The target was a dinitrogenase iron-molybdenum cofactor biosynthesis domain-containing protein from Bacillota.

Target sequence: MNIAVAADGQNLNSEVSEQFNSCNYLLIVNMNNSNIIAIKNGDDLSEEKLANEVINYDCEAIITGKLNSTAFEILTAACVTRYFGVGYSVETALNLMEQQLLKYIKNPEGTDKCEGHHHKH

Starting nanobody, numbered sequentially along the chain: EVQLVESGGGLVQTGGSLRLSCTASGSTFSLMNFGWYRQVPGTQYELVAGIIYDGRTQYEDSVKGRFTISRDNAKNTLYLQMNSLKPEDTGMYYCAGAPTGSRTRSWGQGTQVTVSS

Predicted structure:
């Protein structure tokens, strides 16, 4: 089972990033063996490409800070569960997810306001 | 290992209030994360409210604004204040808790909440 974590560093002691698209690394954590793949967020990666990496590694969930509508829609369409983990280390956030105590990210900034109803057509 | 005992359940009319308590023993209460869970007959457990060691809380959408989870570290007691109760809140309520880093949670035996029309 793979879990993605948007992080400010490469290891379990790193902090969860406050924003998905500006994280320093996307970590892919295998919960069975604790292996970590660290994907550097460089100038050549868009928010869309970062979200696709989560899907490419078959992640069941992501732990992150703020998700913009592009990443939110991509991850939701791929059935990737989204958790808000700001204020915790990667290791702590993963454990809180397992304890079912992290909040879901249900609404990205600015996507679910009345505009959605105004534009249904 | 920690032992958890729930109390405060009972029968209440729609719109009424109940306060559930969960007393913990045998562990360092202030370092633990806790949740209140409920089971409606024929369903799986669902998290109603959670509180993390740092005081952050989370609530299931249907109870947000009506229920409040809190903790009193001096009394080793977790609370769930339930206001504006509805018949759909009927169920067996459990507290569960574990320190951060644990993969195993301790569970209480449950307390019944019944909300009549």
């Amino acid at each position: 089972m793979n879990i993605a974590v948007a992080a400010d560093g490469q290891n379990l002691n790193s902090e969860v990033s406050e924003q998905f698209n500006s994280c320093n690394y996307l970590l892919i954590v295998n919960m069975n063996n604790s292996n970590i793949i660290a994907i550097k967020n460089g100038d050549d990666l868009s928010e869309e490409k970062l979200a696709n990496e989560v899907i490419n590694y078959d992640c069941e969930a992501i732990i992150t800070g703020k998700l913009n509508s592009t990443a939110f829609e991509i991850l939701t369409a791929a059935c990737v569960t989204r958790y808000f983990g700001v204020g915790y280390s990667v290791e702590t956030a993963l454990n809180l997810m397992e304890q079912q105590l992290l909040k879901y990210i249900k609404n990205p900034e600015g996507t679910d306001k009345c505009e959605g109803h105004h534009h249904k057509h | 290992e920690v032992q958890l005992v729930e109390s405060g359940g009972g029968l209440v009319q729609t719109g009424g209030s109940l306060r559930l308590s969960c007393t913990a023993s045998g562990s360092t209460f202030s370092l633990m994360n806790f949740g209140w869970y409920r089971q409606v007959p024929g369903t799986q457990y669902e998290l109603v409210a959670g509180i993390i060691y740092d005081g952050r809380t989370q609530y299931e959408d249907s109870v947000k604004g009506r229920f409040t989870i809190s903790r009193d570290n001096a009394k080793n007691t977790l609370y769930l204040q339930m206001n504006s109760l509805k018949p759909e809140d009927t169920g067996m309520y459990y507290c569960a808790g574990a320190p951060t880093g644990s993969r195993t949670r301790s569970w209480g035996q449950g307390t019944q909440v019944t909300v009549s029309s």

Every structure and effect on binding described here was computed, and none was measured experimentally.

## Variant 1

Mutating the nanobody's Asn33 to Tyr (CDR1), Ile51 to Asn (CDR2) and Arg105 to Phe (CDR3) made predicted binding much weaker than that of the starting baseline. Asn33 had hydrogen-bonded to target Gln99, and Arg105 to Gln100 and the Gln99 backbone, while Ile51 only grazed target Leu101. Phenylalanine cannot form such bonds, but without a reliable model of the complex, no single mutation could be blamed.

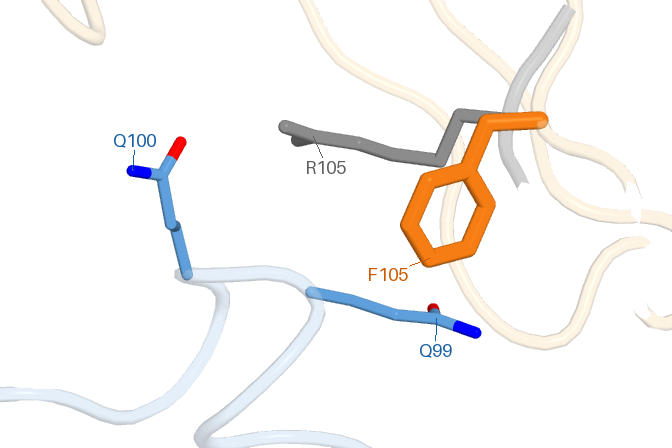
Arg105 to Phe overlaid on the earlier pose near Gln99 and Gln100, with the old side chain gray, the new one orange and target residues blue. Here and below, any dashes link polar atoms that lie close in one sampled model; the text counts only contacts that most of the models share.

## Variant 2

On its own, Asn33 to Gly greatly reduced predicted binding, and no dependable pose emerged. Glycine removed the side chain that had bonded to target Gln99 and lain against target Leu101, and it may also have loosened the backbone.

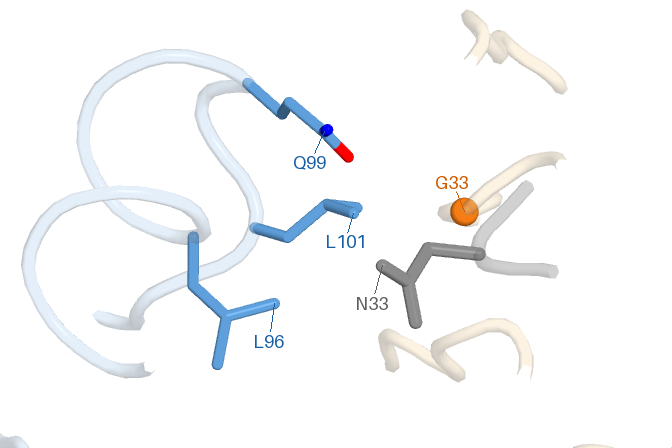
Asn33 to Gly beside target Leu96, Gln99 and Leu101.

## Variant 3

Asp54 to Glu and Arg56 to Trp in CDR2, with Thr100 to Tyr in CDR3, were predicted to be very harmful. Asp54 and Arg56 had packed against and hydrogen-bonded to target Tyr88, Arg56 also bonding to the Val86 backbone, while Thr100 had rested on Thr92. Larger side chains may have disrupted this fit, though the variant's pose was too uncertain to tell.

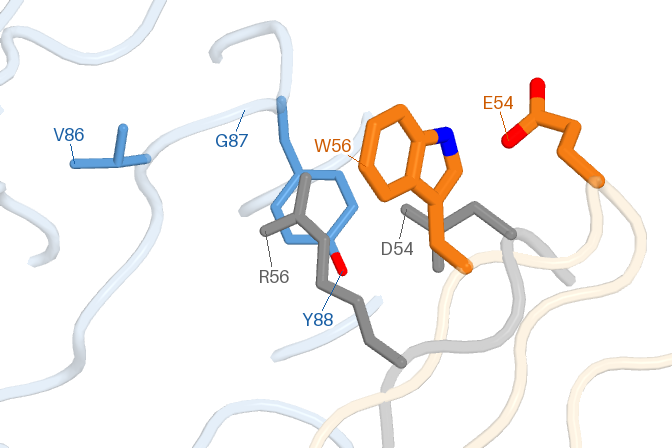
Arg56 to Trp and Asp54 to Glu near target Val86, Gly87 and Tyr88.

## Variant 4

Predicted binding improved when Arg103 to Ser and Arg105 to Leu were combined in CDR3. Ser103 gave up the salt bridge to target Glu98, and Leu105 exchanged hydrogen bonds for packing against target Gln100 and Leu101.

The nanobody shifted and engaged its framework: Tyr37 bonded to the target's Gln100 backbone, Glu46 formed a salt bridge with Lys106, and Leu47 met Leu101. These gains apparently outweighed the losses, which included Asn33 and Ile52 packing on target Leu101 and the Asp54 bond to Tyr88. This variant became the baseline.

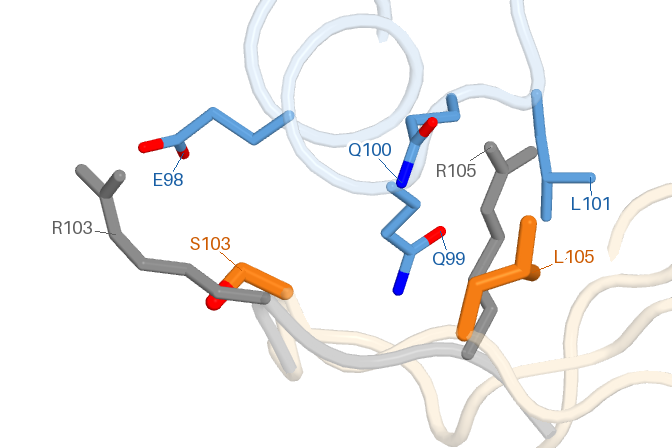
Arg105 to Leu and Arg103 to Ser near target Glu98 to Leu101, with the old binder overlaid on the new pose.

## Variant 5

A variant carrying Gln58 to Ile in CDR2, plus Thr100 to Pro and Gly101 to Leu in CDR3, was predicted to bind much more tightly. Gln58 had bonded to the backbone of target Phe84 and Lys103, whereas Ile58 packed against target Leu101, Leu102 and Lys103, a surface rich in aliphatic carbon. Pro100 gained a backbone bond to target Asn95 as position 101 lost one, and the new leucine lay against Glu91.

The pose moved again. Framework Tyr45 and Leu47 formed backbone bonds to target Gln100 and Tyr37 switched to the Gln99 backbone, while the Asn33 bond to Gln99 and the Glu46 salt bridge disappeared. Added hydrophobic packing and a stiffer loop may both have helped. All three mutations were carried forward.

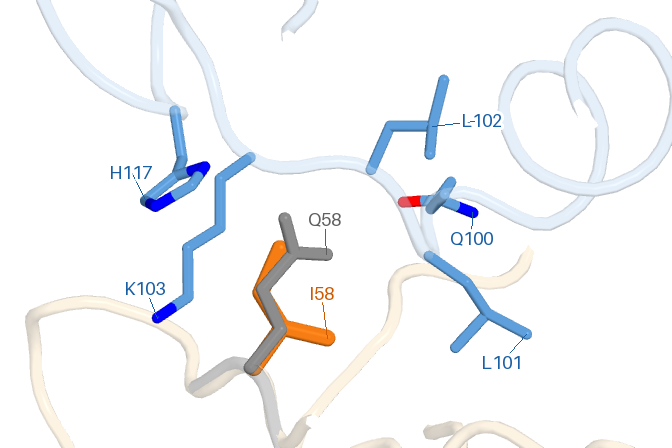
Gln58 to Ile near target Leu101, Leu102 and Lys103, with the old binder overlaid on the new pose.

## Variant 6

Tyr53 to Trp, Arg56 to Lys and Thr57 to Ala, all in CDR2, sharply reduced predicted binding. Trp53 lost the tyrosine's packing on target Tyr88, and Ala57 lost a marginal contact with Lys103. Lys56 kept the charge and still touched Tyr88, but lacked arginine's hydrogen bonds. The nanobody shifted, restoring the Asn33 bond to target Gln99 but breaking the backbone bonds of Tyr45 and Leu47 to Gln100.

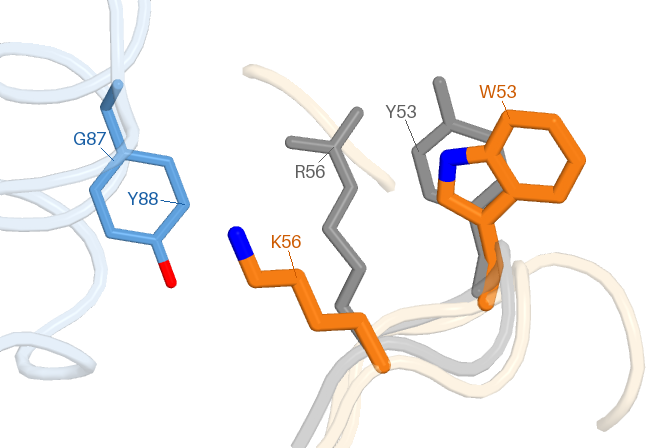
Arg56 to Lys and Tyr53 to Trp near target Gly87 and Tyr88, with the old binder overlaid on the new pose.

## Variant 7

Predicted binding was weaker with Tyr53 to Ile and Ile58 to Val. Ile53 made no lasting contact with target Tyr88, and the shorter Val58 retained Lys103 but no longer reached target Leu101 or Leu102. The framework slipped as in variant 6, suggesting that the baseline pose relied on CDR2 packing.

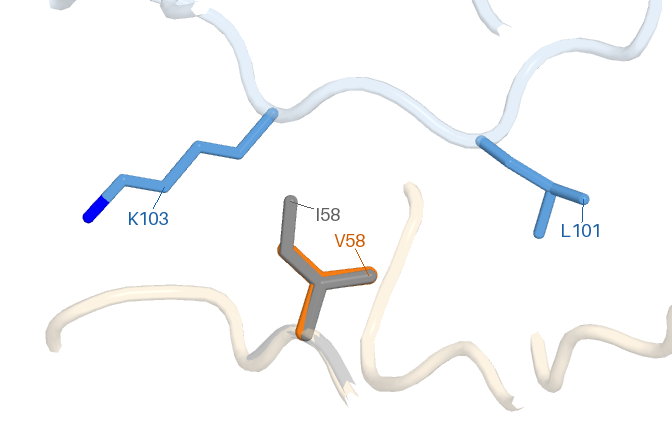
Ile58 to Val near target Leu101 and Lys103, with the old binder overlaid on the new pose.

## Variant 8

Ser102 to Ala in CDR3 left predicted binding essentially unchanged. This position bonded to target Gln99 through its backbone, which alanine did equally well, so the hydroxyl appeared dispensable. The baseline kept serine.

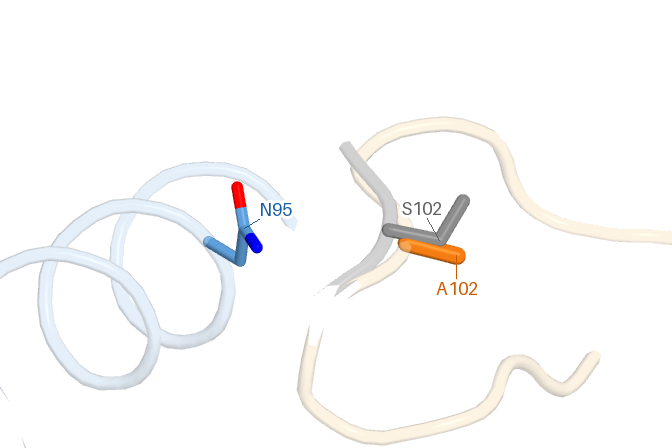
Ser102 to Ala beside target Asn95.

## Variant 9

The single mutation Arg56 to Met was predicted to be strongly harmful. Methionine still packed against target Tyr88, but had no guanidinium group to donate hydrogen bonds to that residue or the Val86 backbone. The framework's backbone bonds to target Gln100 were again lost. Packing alone therefore seemed insufficient at position 56.

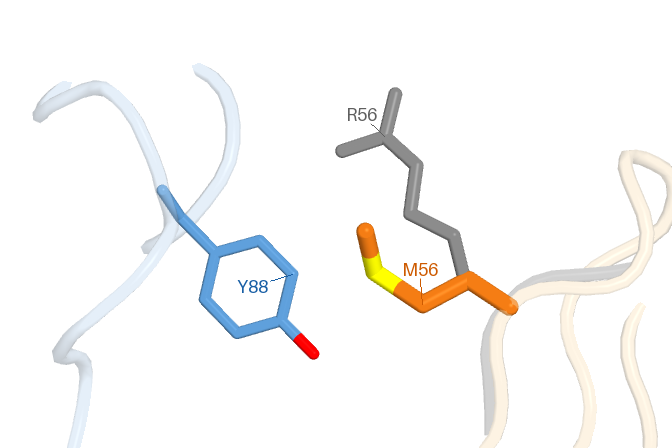
Arg56 to Met beside target Tyr88, with the old binder overlaid on the new pose.

## Variant 10

With Ile52 to Val (CDR2), Ile58 to Gln and Ser102 to Gly, the nanobody was predicted to bind far more weakly. Val52 held target Tyr88 and Leu96 but lost Leu101. Gln58 also left that leucine, returning to the Phe84 and Lys103 backbone, while Gly102 preserved its bond to Gln99. The framework reverted to its variant 4 contacts, plausibly because target Leu101 was less well covered.

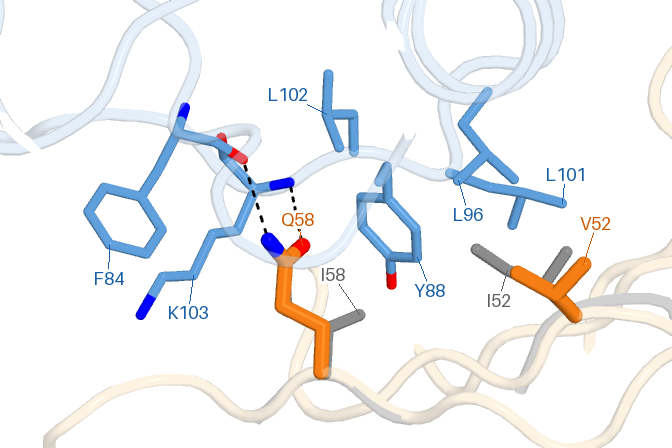
Ile58 to Gln and Ile52 to Val near target Phe84, Tyr88, Leu96 and Leu101, with the old binder overlaid on the new pose.

## Variant 11

Arg56 to Gly also caused a large fall in predicted binding. Glycine had no steady contact with the target, forfeiting the packing on Tyr88 as well as the hydrogen bonds. The pose shifted as it had with methionine, supporting an anchoring role for the arginine.

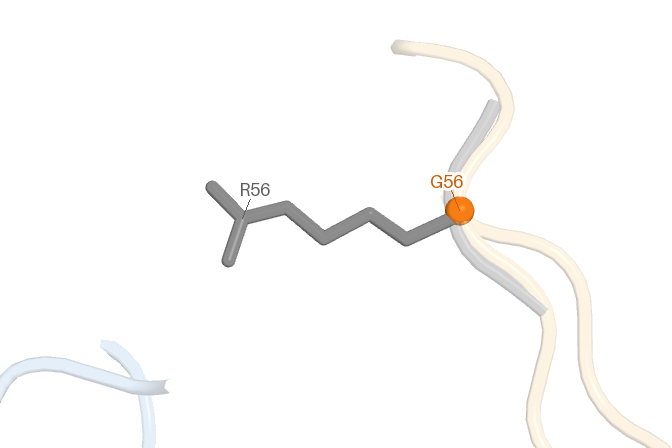
Arg56 to Gly, with the old binder overlaid on the new pose and no target residue close enough to draw.

## Variant 12

Predicted binding was much weaker after Ile52 to Tyr alone, and the complex could not be modelled reliably. Ile52 had nestled among target Tyr88, Leu96 and Leu101, a hydrophobic site probably too tight for an aromatic ring with a polar tip.

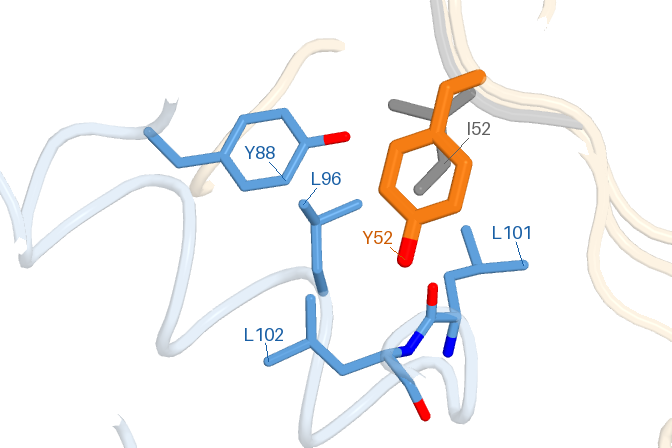
Ile52 to Tyr overlaid on the earlier pose among target Tyr88, Leu96 and Leu101.

## Variant 13

The conservative pair Asp54 to Asn and Arg56 to Lys greatly reduced predicted binding. Both original residues had hydrogen-bonded to target Tyr88. No trustworthy pose was obtained, but neutralizing the aspartate and replacing the branched guanidinium with an amine may have upset that polar arrangement.

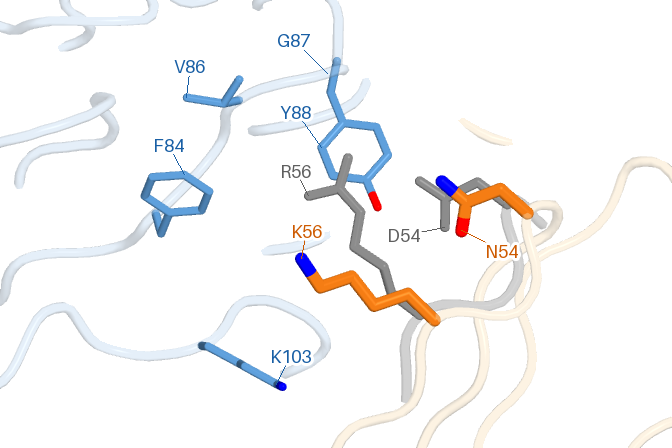
Arg56 to Lys and Asp54 to Asn overlaid on the earlier pose near target Val86 and Tyr88.

## Variant 14

Together, Phe34 to Leu (CDR1), Ile58 to His and Leu105 to His were predicted to be very harmful. Phe34 had scarcely touched the target, whereas Ile58 had covered target Leu101 to Lys103 and Leu105 had lain against Gln99. Polar imidazole rings may suit these packing roles poorly, although the new pose was unresolved.

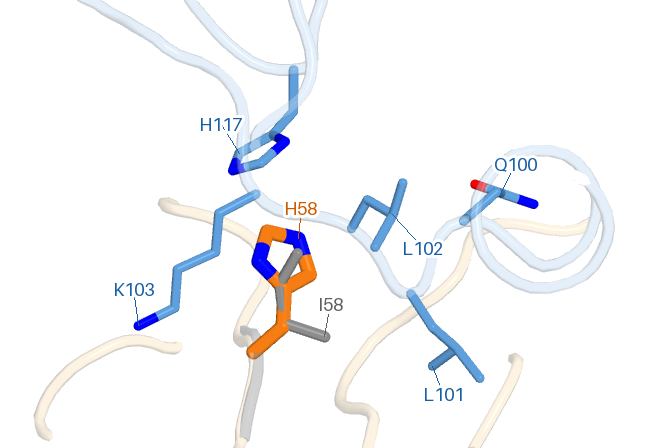
Ile58 to His overlaid on the earlier pose near target Leu101, Leu102 and Lys103.

## Variant 15

Asn33 to Ser made predicted binding stronger. In this baseline, Asn33 packed on target Leu96 and no longer bonded to Gln99. Serine only brushed target Leu96 and Leu101, while the nanobody's Tyr53 gained packing on Thr92. A smaller side chain may have eased crowding without the flexibility of glycine, which had been tried only in the starting design. Ser33 entered the baseline.

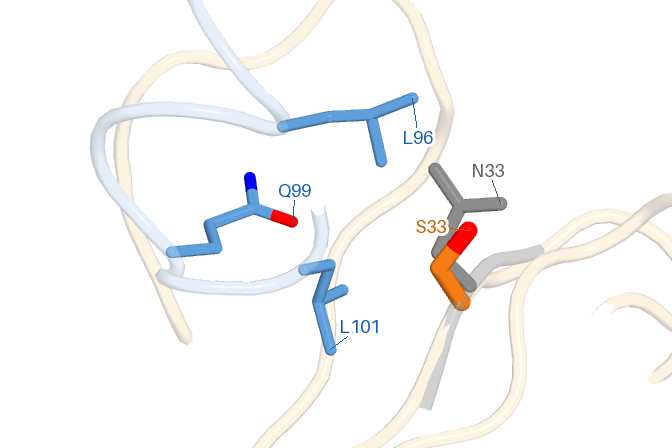
Asn33 to Ser beside target Leu96, Gln99 and Leu101.

## Variant 16

Combining Tyr53 to Trp, Ile58 to Val and Ser103 to Asn left predicted binding far weaker, with no credible pose. Tyr53 had packed on target Tyr88 and Thr92, and Ile58 on Leu101 and Lys103, while Ser103 was peripheral. Trp53 and Val58 had each lost contacts in earlier variants, making them the likelier causes.

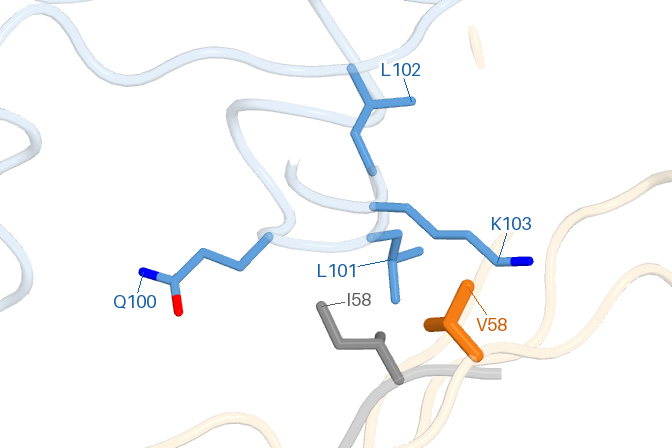
Ile58 to Val near target Gln100 to Lys103.

## Variant 17

Predicted binding dropped steeply with Ile58 to Gln and the CDR3 mutations Ala98 to Gly and Ser102 to Gly. Ala98 had only grazed target Gln99, and Ser102 had bonded to Asn95 through its backbone. The pose was uncertain, but the glycines may have loosened the loop while glutamine weakened packing on target Leu101.

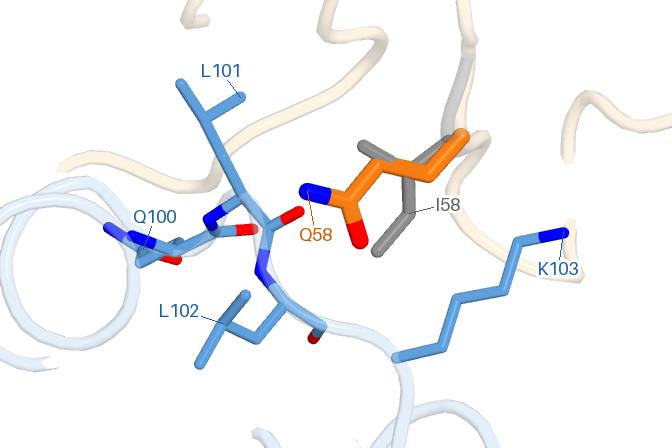
Ile58 to Gln overlaid on the earlier pose near target Gln100 to Lys103.

## Variant 18

Arg56 to Leu with Ser102 to Leu was predicted to bind much more weakly and yielded no reliable complex. Like methionine, leucine could not reproduce the arginine's bonds to target Val86 and Tyr88. Any additional cost of bulk at position 102 could not be separated.

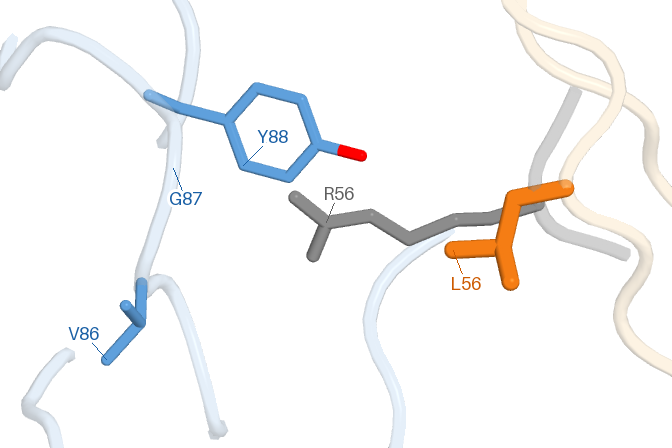
Arg56 to Leu overlaid on the earlier pose near target Val86, Gly87 and Tyr88.

## Variant 19

Asp54 to Tyr, Pro100 to Gln and Leu105 to Trp greatly weakened predicted binding. The original residues had contacted target Tyr88, Thr92 with Asn95, and Gln99, respectively. Added bulk or the loss of proline's rigidity could have been responsible, but no dependable pose was available to distinguish them.

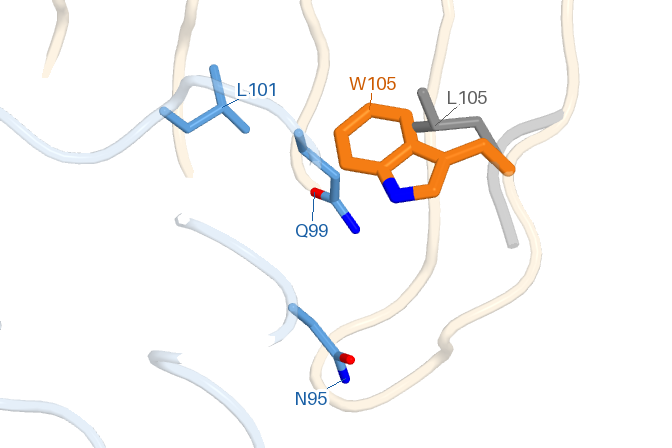
Leu105 to Trp overlaid on the earlier pose near target Asn95, Gln99 and Leu101.

## What the predictions favored

Variant 15 was the best design overall, with a confidently modelled interface and much stronger predicted binding than the starting nanobody.

Final sequence: EVQLVESGGGLVQTGGSLRLSCTASGSTFSLMSFGWYRQVPGTQYELVAGIIYDGRTIYEDSVKGRFTISRDNAKNTLYLQMNSLKPEDTGMYYCAGAPPLSSTLSWGQGTQVTVSS

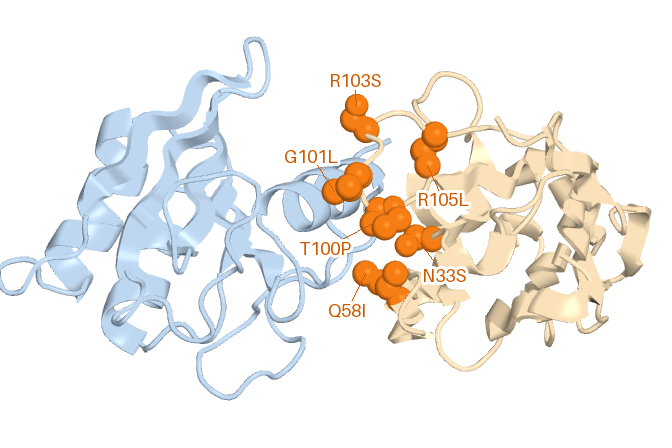
The final complex, with the target pale blue, the binder pale orange and side chains differing from the start as orange spheres.

Around target Val86 and Tyr88, the predictions favored Arg56 as a hydrogen-bond donor, accompanied by the short, acidic Asp54 and aromatic Tyr53. Target Leu96, Leu101 and Lys103 favored branched aliphatic partners, supplied by Ile52 and Ile58, with a small serine nearby at position 33.

Along the target helix from Glu91 to Gln99, the preferred CDR3 offered backbone hydrogen bonds from Pro100 and Ser102 and packing from Leu101 and Leu105, although the proline and leucines were introduced only in combinations. Framework Tyr37, Tyr45 and Leu47 completed the interface at target Gln99 and Gln100. The salt bridges to Glu98 and Lys106 appeared expendable.

The predictions argued most clearly against replacing Arg56, placing tyrosine at position 52 or, in the starting design, glycine at position 33. Evidence from combined mutations also discouraged changing Tyr53 or Asp54, and putting shorter or polar side chains at position 58.